How can an antibody grip a small protein whose surface is crowded with carboxylates? These groups are costly to strip of water, and the nonpolar side chains between them are hard to reach without doing so. The target here is an acyl carrier protein from the Bacteroidota/Chlorobiota group, and the binder is an antibody Fv.

Target sequence: MKEKIIGIMAEVFEMPINEFPTEITQGNIENWDSLKHLNLIVELEDAFDKSFEPEEIGEMTSMDKIIEMIEK

Starting design: VH: QVQLVQSGAEVKKPGASVKVSCKASGYTSTERRINWVRQAPGQGLEWMGWIYMEHELTDYAQKVQGRVTMTADTSTSTAYMDLRSLRSDDTAVYYCARRKGGTVNYAFYVWGQGTTVTVSS VL: DIVMTQTPLSLSVTPGQPASISCKSSQSLLSSGGIDYLYWYLQKPGQPPQLLIYETSNRDSGVPDRFSGSGSGTDFTLKISRVEAEDVGIYYCMQVHNFRYTFGQGTKVEIK

Predicted structure:
């Protein structure tokens, strides 16, 4: 699961996989702005066949929260 | 199996508008982004844009920006492409297409049957 | 915008002989994840396009092994080891970057 999410993030953030920090959070990734966040959510919904509520979208700002919301 | 079924052929005069529909049907629809691709007679494929139906996010190719509006009705799983101020060079077959859901593969796996739009005076 | 250029634009092949189609991009297609997002489609007469190859070299399910894709960066190739009558049509390469798509001009393949 995590590798699939990182692959999506690399494409959305236009960022090489080897440049991702150990702890993947919005605060740790400069390219993760509001527009890219919405694009990330869209791609995660498609990839995992999910529909996230606005409240969930706002919380999905780290790898751990993203995994939690996909597995929910 | 997922299918994309489009509205029928249209004949229009220059300056008019056309609205093509694309209904997703099948057991499970996991891809929510519908792409529109057109093909003029004897010409290649041209991507026009996409709509992400659930949030109605859109992105349009530069060539049609300002003349196209893509909308959706999620209750009927139907996407629409409205092209305004038609010109003779808008004569084409218009396809809707989608990715395979549940993957990160960006290929268009499912294509509608195509809708022929003819613009002539 | 990334421009995709195919050569040749038309190809006439004796049945059973090989065919090769080149696709060149105006800039590198190598993604941040190390994947070249380059795709090949076949459009048979009167039909919508159908996927042949995804991500440069992977055949889609049901695509015969006589089709192969290769390349990286800006230069990509589709090869048909032995052209058959059912392979007639127009072949397109396609790229995606930031969810925006562009196609090559197409290569018409005919049986000689």
């Amino acid at each position: 699961m995590k590798e699939k999410i990182i692959g999506i993030m690399a494409e959305v953030f236009e960022m090489p996989i080897n440049e991702f920090p150990t702890e993947i959070t919005q605060g740790n990734i400069e390219n993760w702005d509001s527009l890219k966040h919405l694009n990330l959510i869209v791609e995660l919904e498609d990839a995992f066949d999910k529909s996230f509520e606005p409240e969930e979208i706002g919380e999905m700002t780290s790898m751990d929260k993203i995994i939690e919301m996909i597995e929910k | 199996q997922v299918q994309l079924v489009q509205s029928g052929a249209e004949v229009k005069k220059p300056g008019a508008s056309v609205k093509v529909s694309c209904k997703a049907s099948g057991y499970t629809s996991t891809e929510r982004r519908i792409n529109w691709v057109r093909q003029a007679p004897g010409q290649g494929l041209e991507w026009m844009g996409w709509i992400y139906m659930e949030h109605e996010l859109t992105d349009y190719a530069q060539k049609v920006q300002g003349r196209v509006t893509m909308t959706a009705d999620t209750s009927t799983s139907t996407a629409y492409m409205d092209l305004r101020s038609l010109r003779s060079d808008d004569t084409a077959v218009y396809y809707c297409a989608r990715r395979k859901g549940g993957t990160v593969n960006y290929a268009f796996y499912v294509w509608g049957q195509g809708t022929t739009v003819t613009v002539s005076s | 915008d990334i421009v995709m250029t195919q050569t040749p634009l038309s190809l006439s092949v004796t049945p059973g002989q090989p065919a090769s189609i080149s696709c060149k991009s105006s800039q590198s297609l190598l993604s941040s994840g190390g994947i070249d997002y380059l795709y090949w489609y076949l459009q048979k007469p009167g039909q919508p396009p159908q996927l042949l190859i995804y991500e440069t070299s992977n055949r889609d399910s049901g695509v015969p092994d006589r089709f192969s894709g290769s390349g990286s960066g800006t230069d990509f190739t589709l090869k048909i080891s032995r052209v058959e009558a059912e392979d007639v049509g127009i072949y397109y390469c396609m790229q995606v970057h930031n969810f925006r798509y562009t196609f090559g001009q197409g290569t018409k393949v005919e049986i000689k």

All structures and binding effects below are inferred by computation, not observed. Binder residues are marked HC (heavy chain) or LC (light chain), and unmarked residues belong to the target. Numbering is sequential along each chain. Each mutant is built on and compared with the working design, the best so far.

## Mutant 1

True or false: HC E31K + HC R33N + HC Y52P weakens the starting design, which has no reliable placement on the target?

True, predicted binding is weaker, and the start is retained. The mutant cannot be placed reliably either, so contacts offer no explanation.

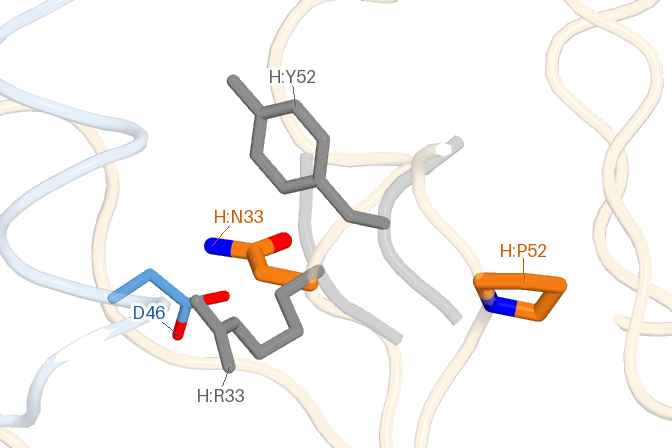
HC Y52P and HC R33N near D46, with the old binder laid onto the new pose; old side chains are gray, new ones orange and target residues blue. Here and below, any dashes link polar atoms that lie close in one sampled model; the text counts only contacts that most of the models share.

## Mutant 2

If I introduce LC F99H, still without dependable contacts to consult, does binding go down?

Yes, it is predicted to drop, so phenylalanine stays. The pose remains uncertain, as does the reason.

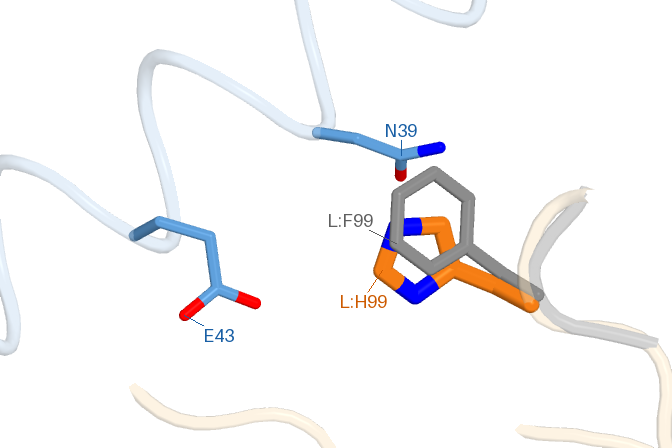
LC F99H near N39 and E43, with the old binder laid onto the new pose.

## Mutant 3

Is it true that HC E54K + HC H55Y + LC G33S, at positions without established contacts, would impair recognition?

No, predicted recognition improves greatly, and this becomes the working design. A definite pose appears. HC K54 packs against E45, forms a salt bridge with it, and hydrogen-bonds to S51 and the F52 backbone. HC Y55 covers L38 and V42, while LC S33 hydrogen-bonds to E11. Reversing a negative charge beside E45 plausibly helps, but no substitution can be credited alone.

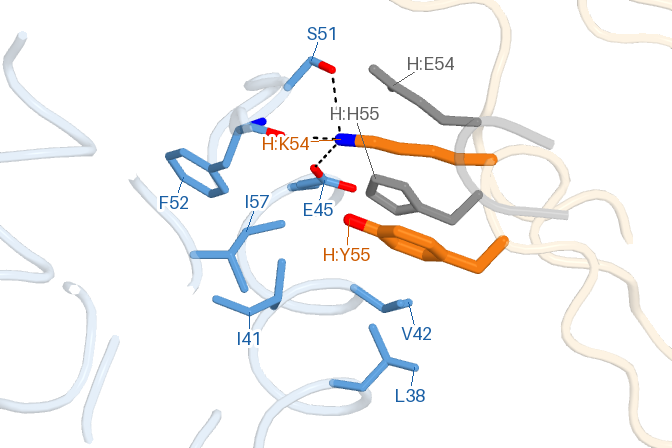
HC H55Y and HC E54K with L38, I41, V42, E45, S51, F52 and I57.

## Mutant 4

Should I prioritize HC R32N + LC S32I? The arginine forms salt bridges with D46 and D49 and hydrogen-bonds to the E45 and K50 backbones; the serine rests against A10.

No, set it aside; computed binding falls. HC N32 has no lasting contact, while LC I32 reaches A10, E14 and M15. Losing the arginine's network probably outweighs the added packing.

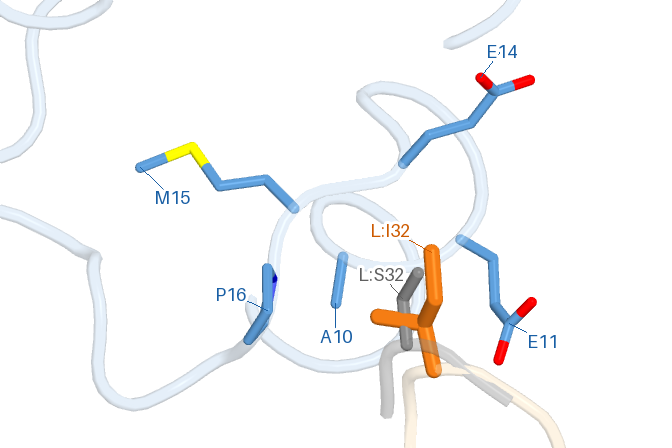
LC S32I with A10, E11, E14, M15 and P16.

## Mutant 5

True or false: LC S31G, replacing a serine hydrogen-bonded to E11, makes a weaker binder?

False, it is predicted to bind more strongly and is kept. Glycine only grazes E11, but LC Y37 gains a hydrogen bond to it. Removing the serine may let the tyrosine take over.

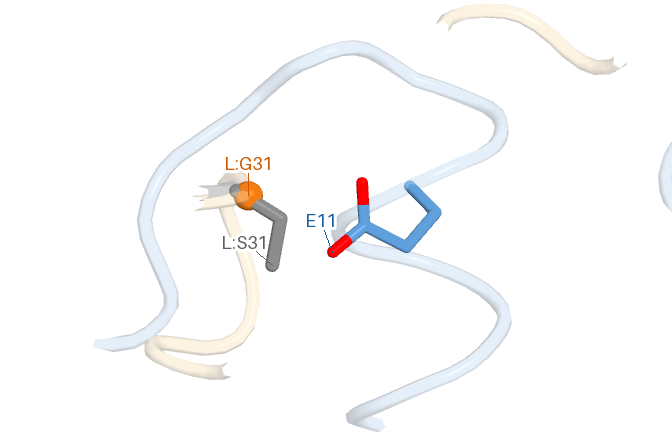
LC S31G beside E11.

## Mutant 6

HC R99 forms salt bridges with E43 and D46, LC N98 brushes E14, and LC F99 lies against V12 and E43. If I introduce HC R99K + LC N98K + LC F99A, does binding go down?

Yes, modelled binding drops sharply, and the mutant is discarded. No reliable pose survives. Added positive charge apparently cannot replace the arginine's geometry, the aromatic ring, or both.

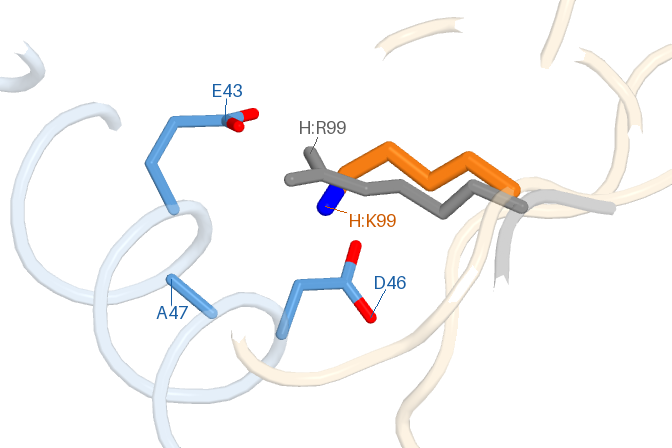
HC R99K near E43, D46 and A47, with the mutant laid onto the earlier pose.

## Mutant 7

Would HC Y52F + HC R99Q impair recognition? The tyrosine contacts V42 and hydrogen-bonds to E45; the arginine pairs with E43 and D46.

Yes, predicted recognition suffers badly, so neither is kept. The binder's placement becomes uncertain. Both substitutions remove partners for target carboxylates, and either could be responsible.

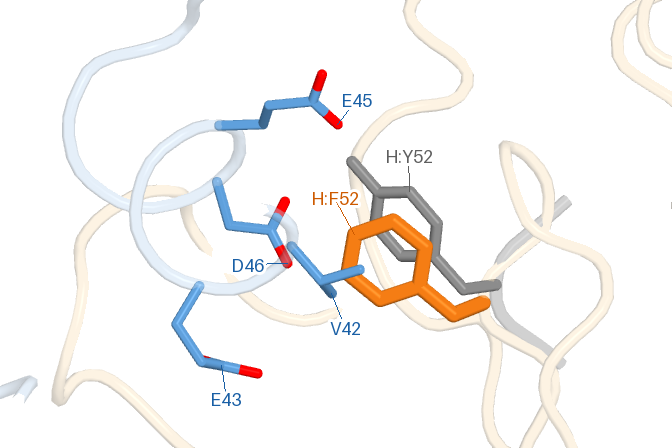
HC Y52F near V42, E43, E45 and D46, with the mutant laid onto the earlier pose.

## Mutant 8

Is LC F99L, which replaces the ring lying against V12 and E43, worth prioritizing?

No, expected binding falls steeply, and phenylalanine stays. Leucine touches E43 but misses V12, and hydrogen bonds from HC R32 to the K50 backbone and HC Y55 to E45 disappear. The ring's reach and shape seem to matter beyond simple hydrophobicity.

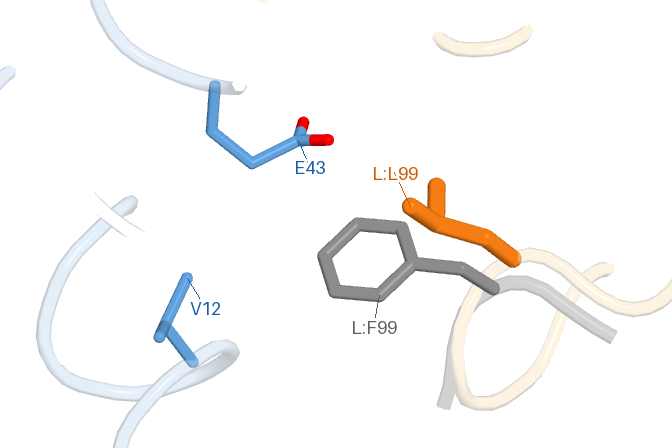
LC F99L with V12 and E43.

## Mutant 9

True or false: HC R32K, replacing the arginine that engages E45, D46, D49 and K50, weakens binding?

True, predicted binding weakens, so arginine remains. Lysine preserves both salt bridges but loses packing against E45 and D49, and bonds to the backbone of D46 instead of K50. Arginine's broad guanidinium group probably offers more than charge here.

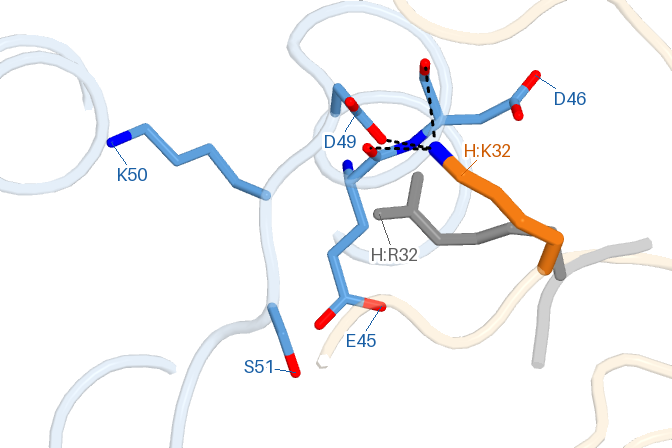
HC R32K with E45, D46, D49, K50 and S51.

## Mutant 10

If I introduce HC S29T + LC Y37Q, does binding decline? The serine skims D49, while the tyrosine packs against E11 and hydrogen-bonds to it.

Yes, computed binding declines, and the working design stands. Threonine still skims D49, but glutamine scarcely reaches E11, making the lost tyrosine the likelier cause.

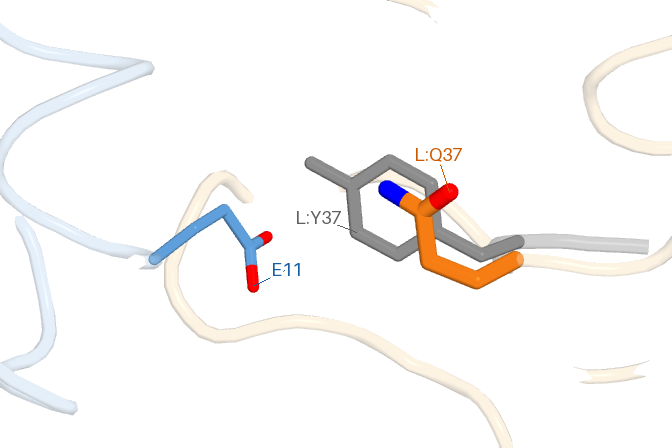
LC Y37Q beside E11.

## Mutant 11

Is it true that LC G31K + LC F99H would impair recognition? The glycine hardly meets E11, and the phenylalanine contacts V12 and E43.

Yes, modelled recognition is severely impaired, and both are dropped. Lysine gains a salt bridge to E11 and histidine a hydrogen bond to E43, but the V12 contact is gone. As with leucine, that loss may matter, although LC S32 also shifts its contacts.

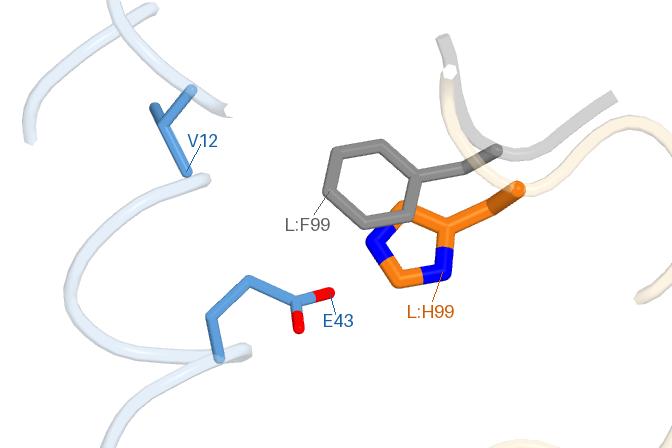
LC F99H with V12 and E43.

## Mutant 12

Should HC T28K + LC S33L be a priority? The threonine grazes D49; the serine sits against G7 and E11 and hydrogen-bonds to the latter.

No, pass it over; predicted binding falls markedly. Lysine finds no stable partner, and leucine packs against G7 and I17 without bonding to E11. HC R32 also loses its bonds to the target backbone. The new contacts apparently cannot repay these polar losses.

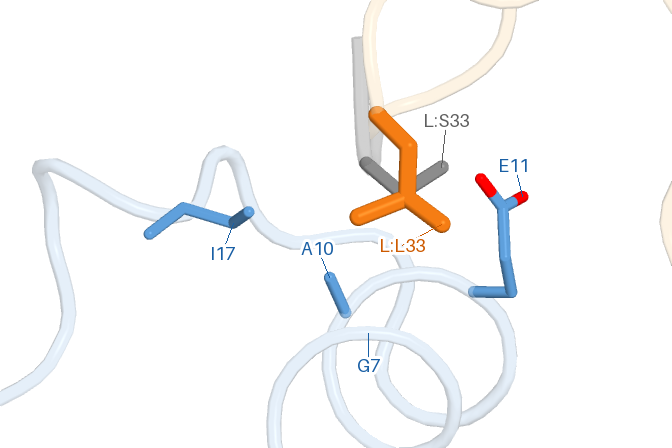
LC S33L with G7, A10, E11 and I17.

## Mutant 13

True or false: HC Y55F + HC R99W gives a weaker binder? The tyrosine covers L38 and V42 and hydrogen-bonds to E45; the arginine bridges E43 and D46.

True, it is predicted to be much weaker and is rejected. Phenylalanine adds I57 but cannot bond to E45. Tryptophan lies against both acids without balancing their charge, probably a costly exchange, and neighboring CDR-H3 contacts shift or vanish.

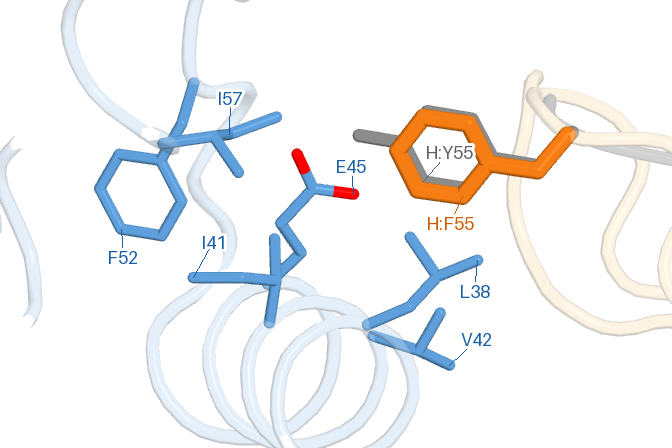
HC Y55F with L38, I41, V42, E45, F52 and I57.

## Mutant 14

If I introduce HC K54V + HC G102V, does binding go down? The lysine engages E45, S51 and F52, while the glycine's backbone bonds to K4 and D46.

Yes, expected binding plunges, so neither carries forward. HC V102 keeps those backbone bonds and adds packing against D49, whereas HC V54 holds nothing steadily. The missing lysine is the more plausible cause.

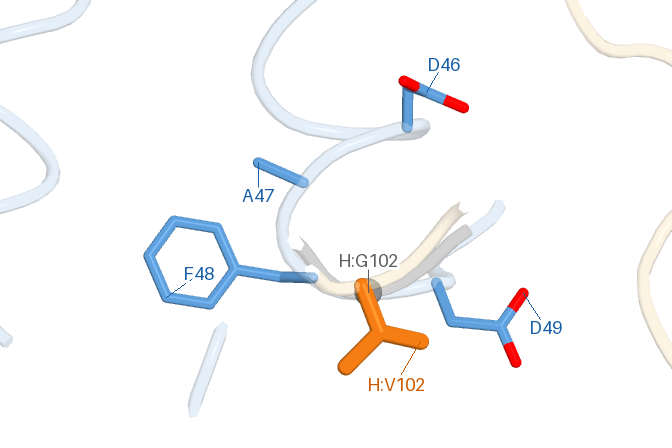
HC G102V with D46, A47, F48 and D49.

## Mutant 15

Would LC S32R + LC D36T impair recognition? The serine touches A10 and E14 and bonds to E11 through its backbone; the aspartate has no persistent contact.

No, predicted recognition improves, and both join the working design. Arginine keeps the backbone bond, spreads across A10, E11, E14 and M15, and forms a salt bridge with E11, although LC S33 gives up its side-chain bond there. Threonine makes no steady contact, but removing an acid may ease long-range repulsion, so either substitution could contribute.

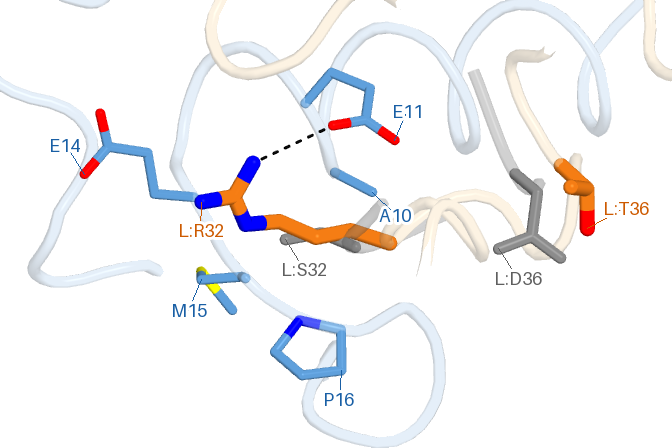
LC S32R and LC D36T with A10, E11, E14, M15 and P16.

## Mutant 16

Should I prioritize HC R99E, replacing the arginine paired with E43 and D46?

No, computed binding falls drastically, and arginine stays. The mutant has no dependable pose, probably because glutamate puts a negative charge beside two others.

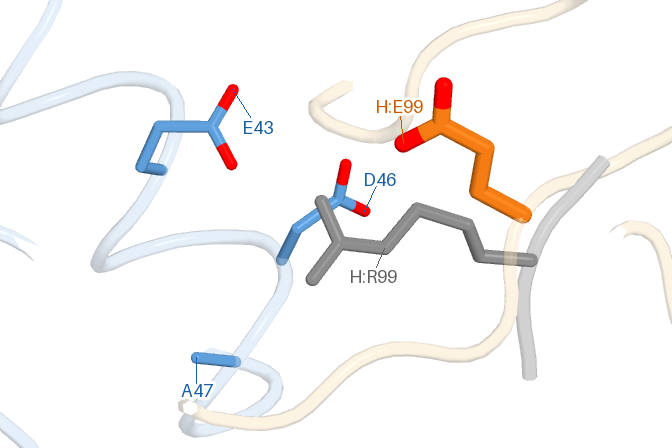
HC R99E near E43, D46 and A47, with the mutant laid onto the earlier pose.

## What the target asks of a binder

The best design carries HC E54K + HC H55Y + LC S31G + LC S32R + LC G33S + LC D36T and is predicted to bind far better than the start.

Final design: VH: QVQLVQSGAEVKKPGASVKVSCKASGYTSTERRINWVRQAPGQGLEWMGWIYMKYELTDYAQKVQGRVTMTADTSTSTAYMDLRSLRSDDTAVYYCARRKGGTVNYAFYVWGQGTTVTVSS VL: DIVMTQTPLSLSVTPGQPASISCKSSQSLLGRSGITYLYWYLQKPGQPPQLLIYETSNRDSGVPDRFSGSGSGTDFTLKISRVEAEDVGIYYCMQVHNFRYTFGQGTKVEIK

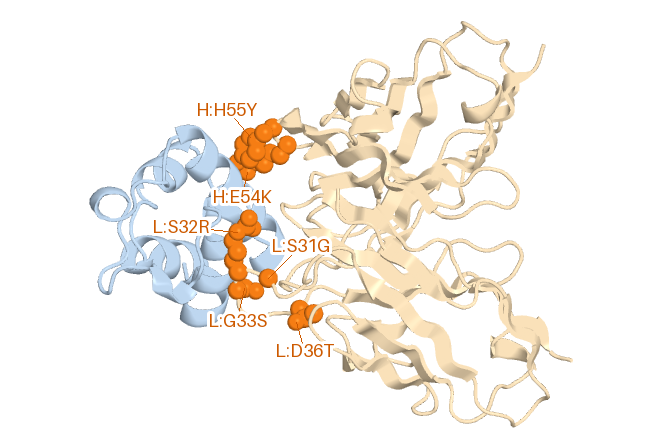
The whole final complex, with the target pale blue, the binder pale orange and side chains that differ from the start as orange spheres.

The predictions favor well-placed positive side chains along the target's acidic stretch from E43 to D49: arginines at HC 32, HC 33 and HC 99, and lysine at HC 54. Tyrosines at HC 52 and HC 55 suit the helix's mixed surface, covering V42 while hydrogen-bonding to E45. HC L57 meets L38, the backbone of HC G102 and HC T103 pairs with that of D46 and A47, and HC V104 reaches K4 and I8.

Around E11, they favor glycine at LC 31, arginine at LC 32, serine at LC 33 and tyrosine at LC 37, with phenylalanine at LC 99 reaching V12.

Single substitutions argue against an acid at HC 99, lysine at HC 32, and leucine or histidine at LC 99. Combined ones suggest, less firmly, that a designer should avoid trading polar networks for hydrophobic bulk or counting on extra lysines to make up for lost fit.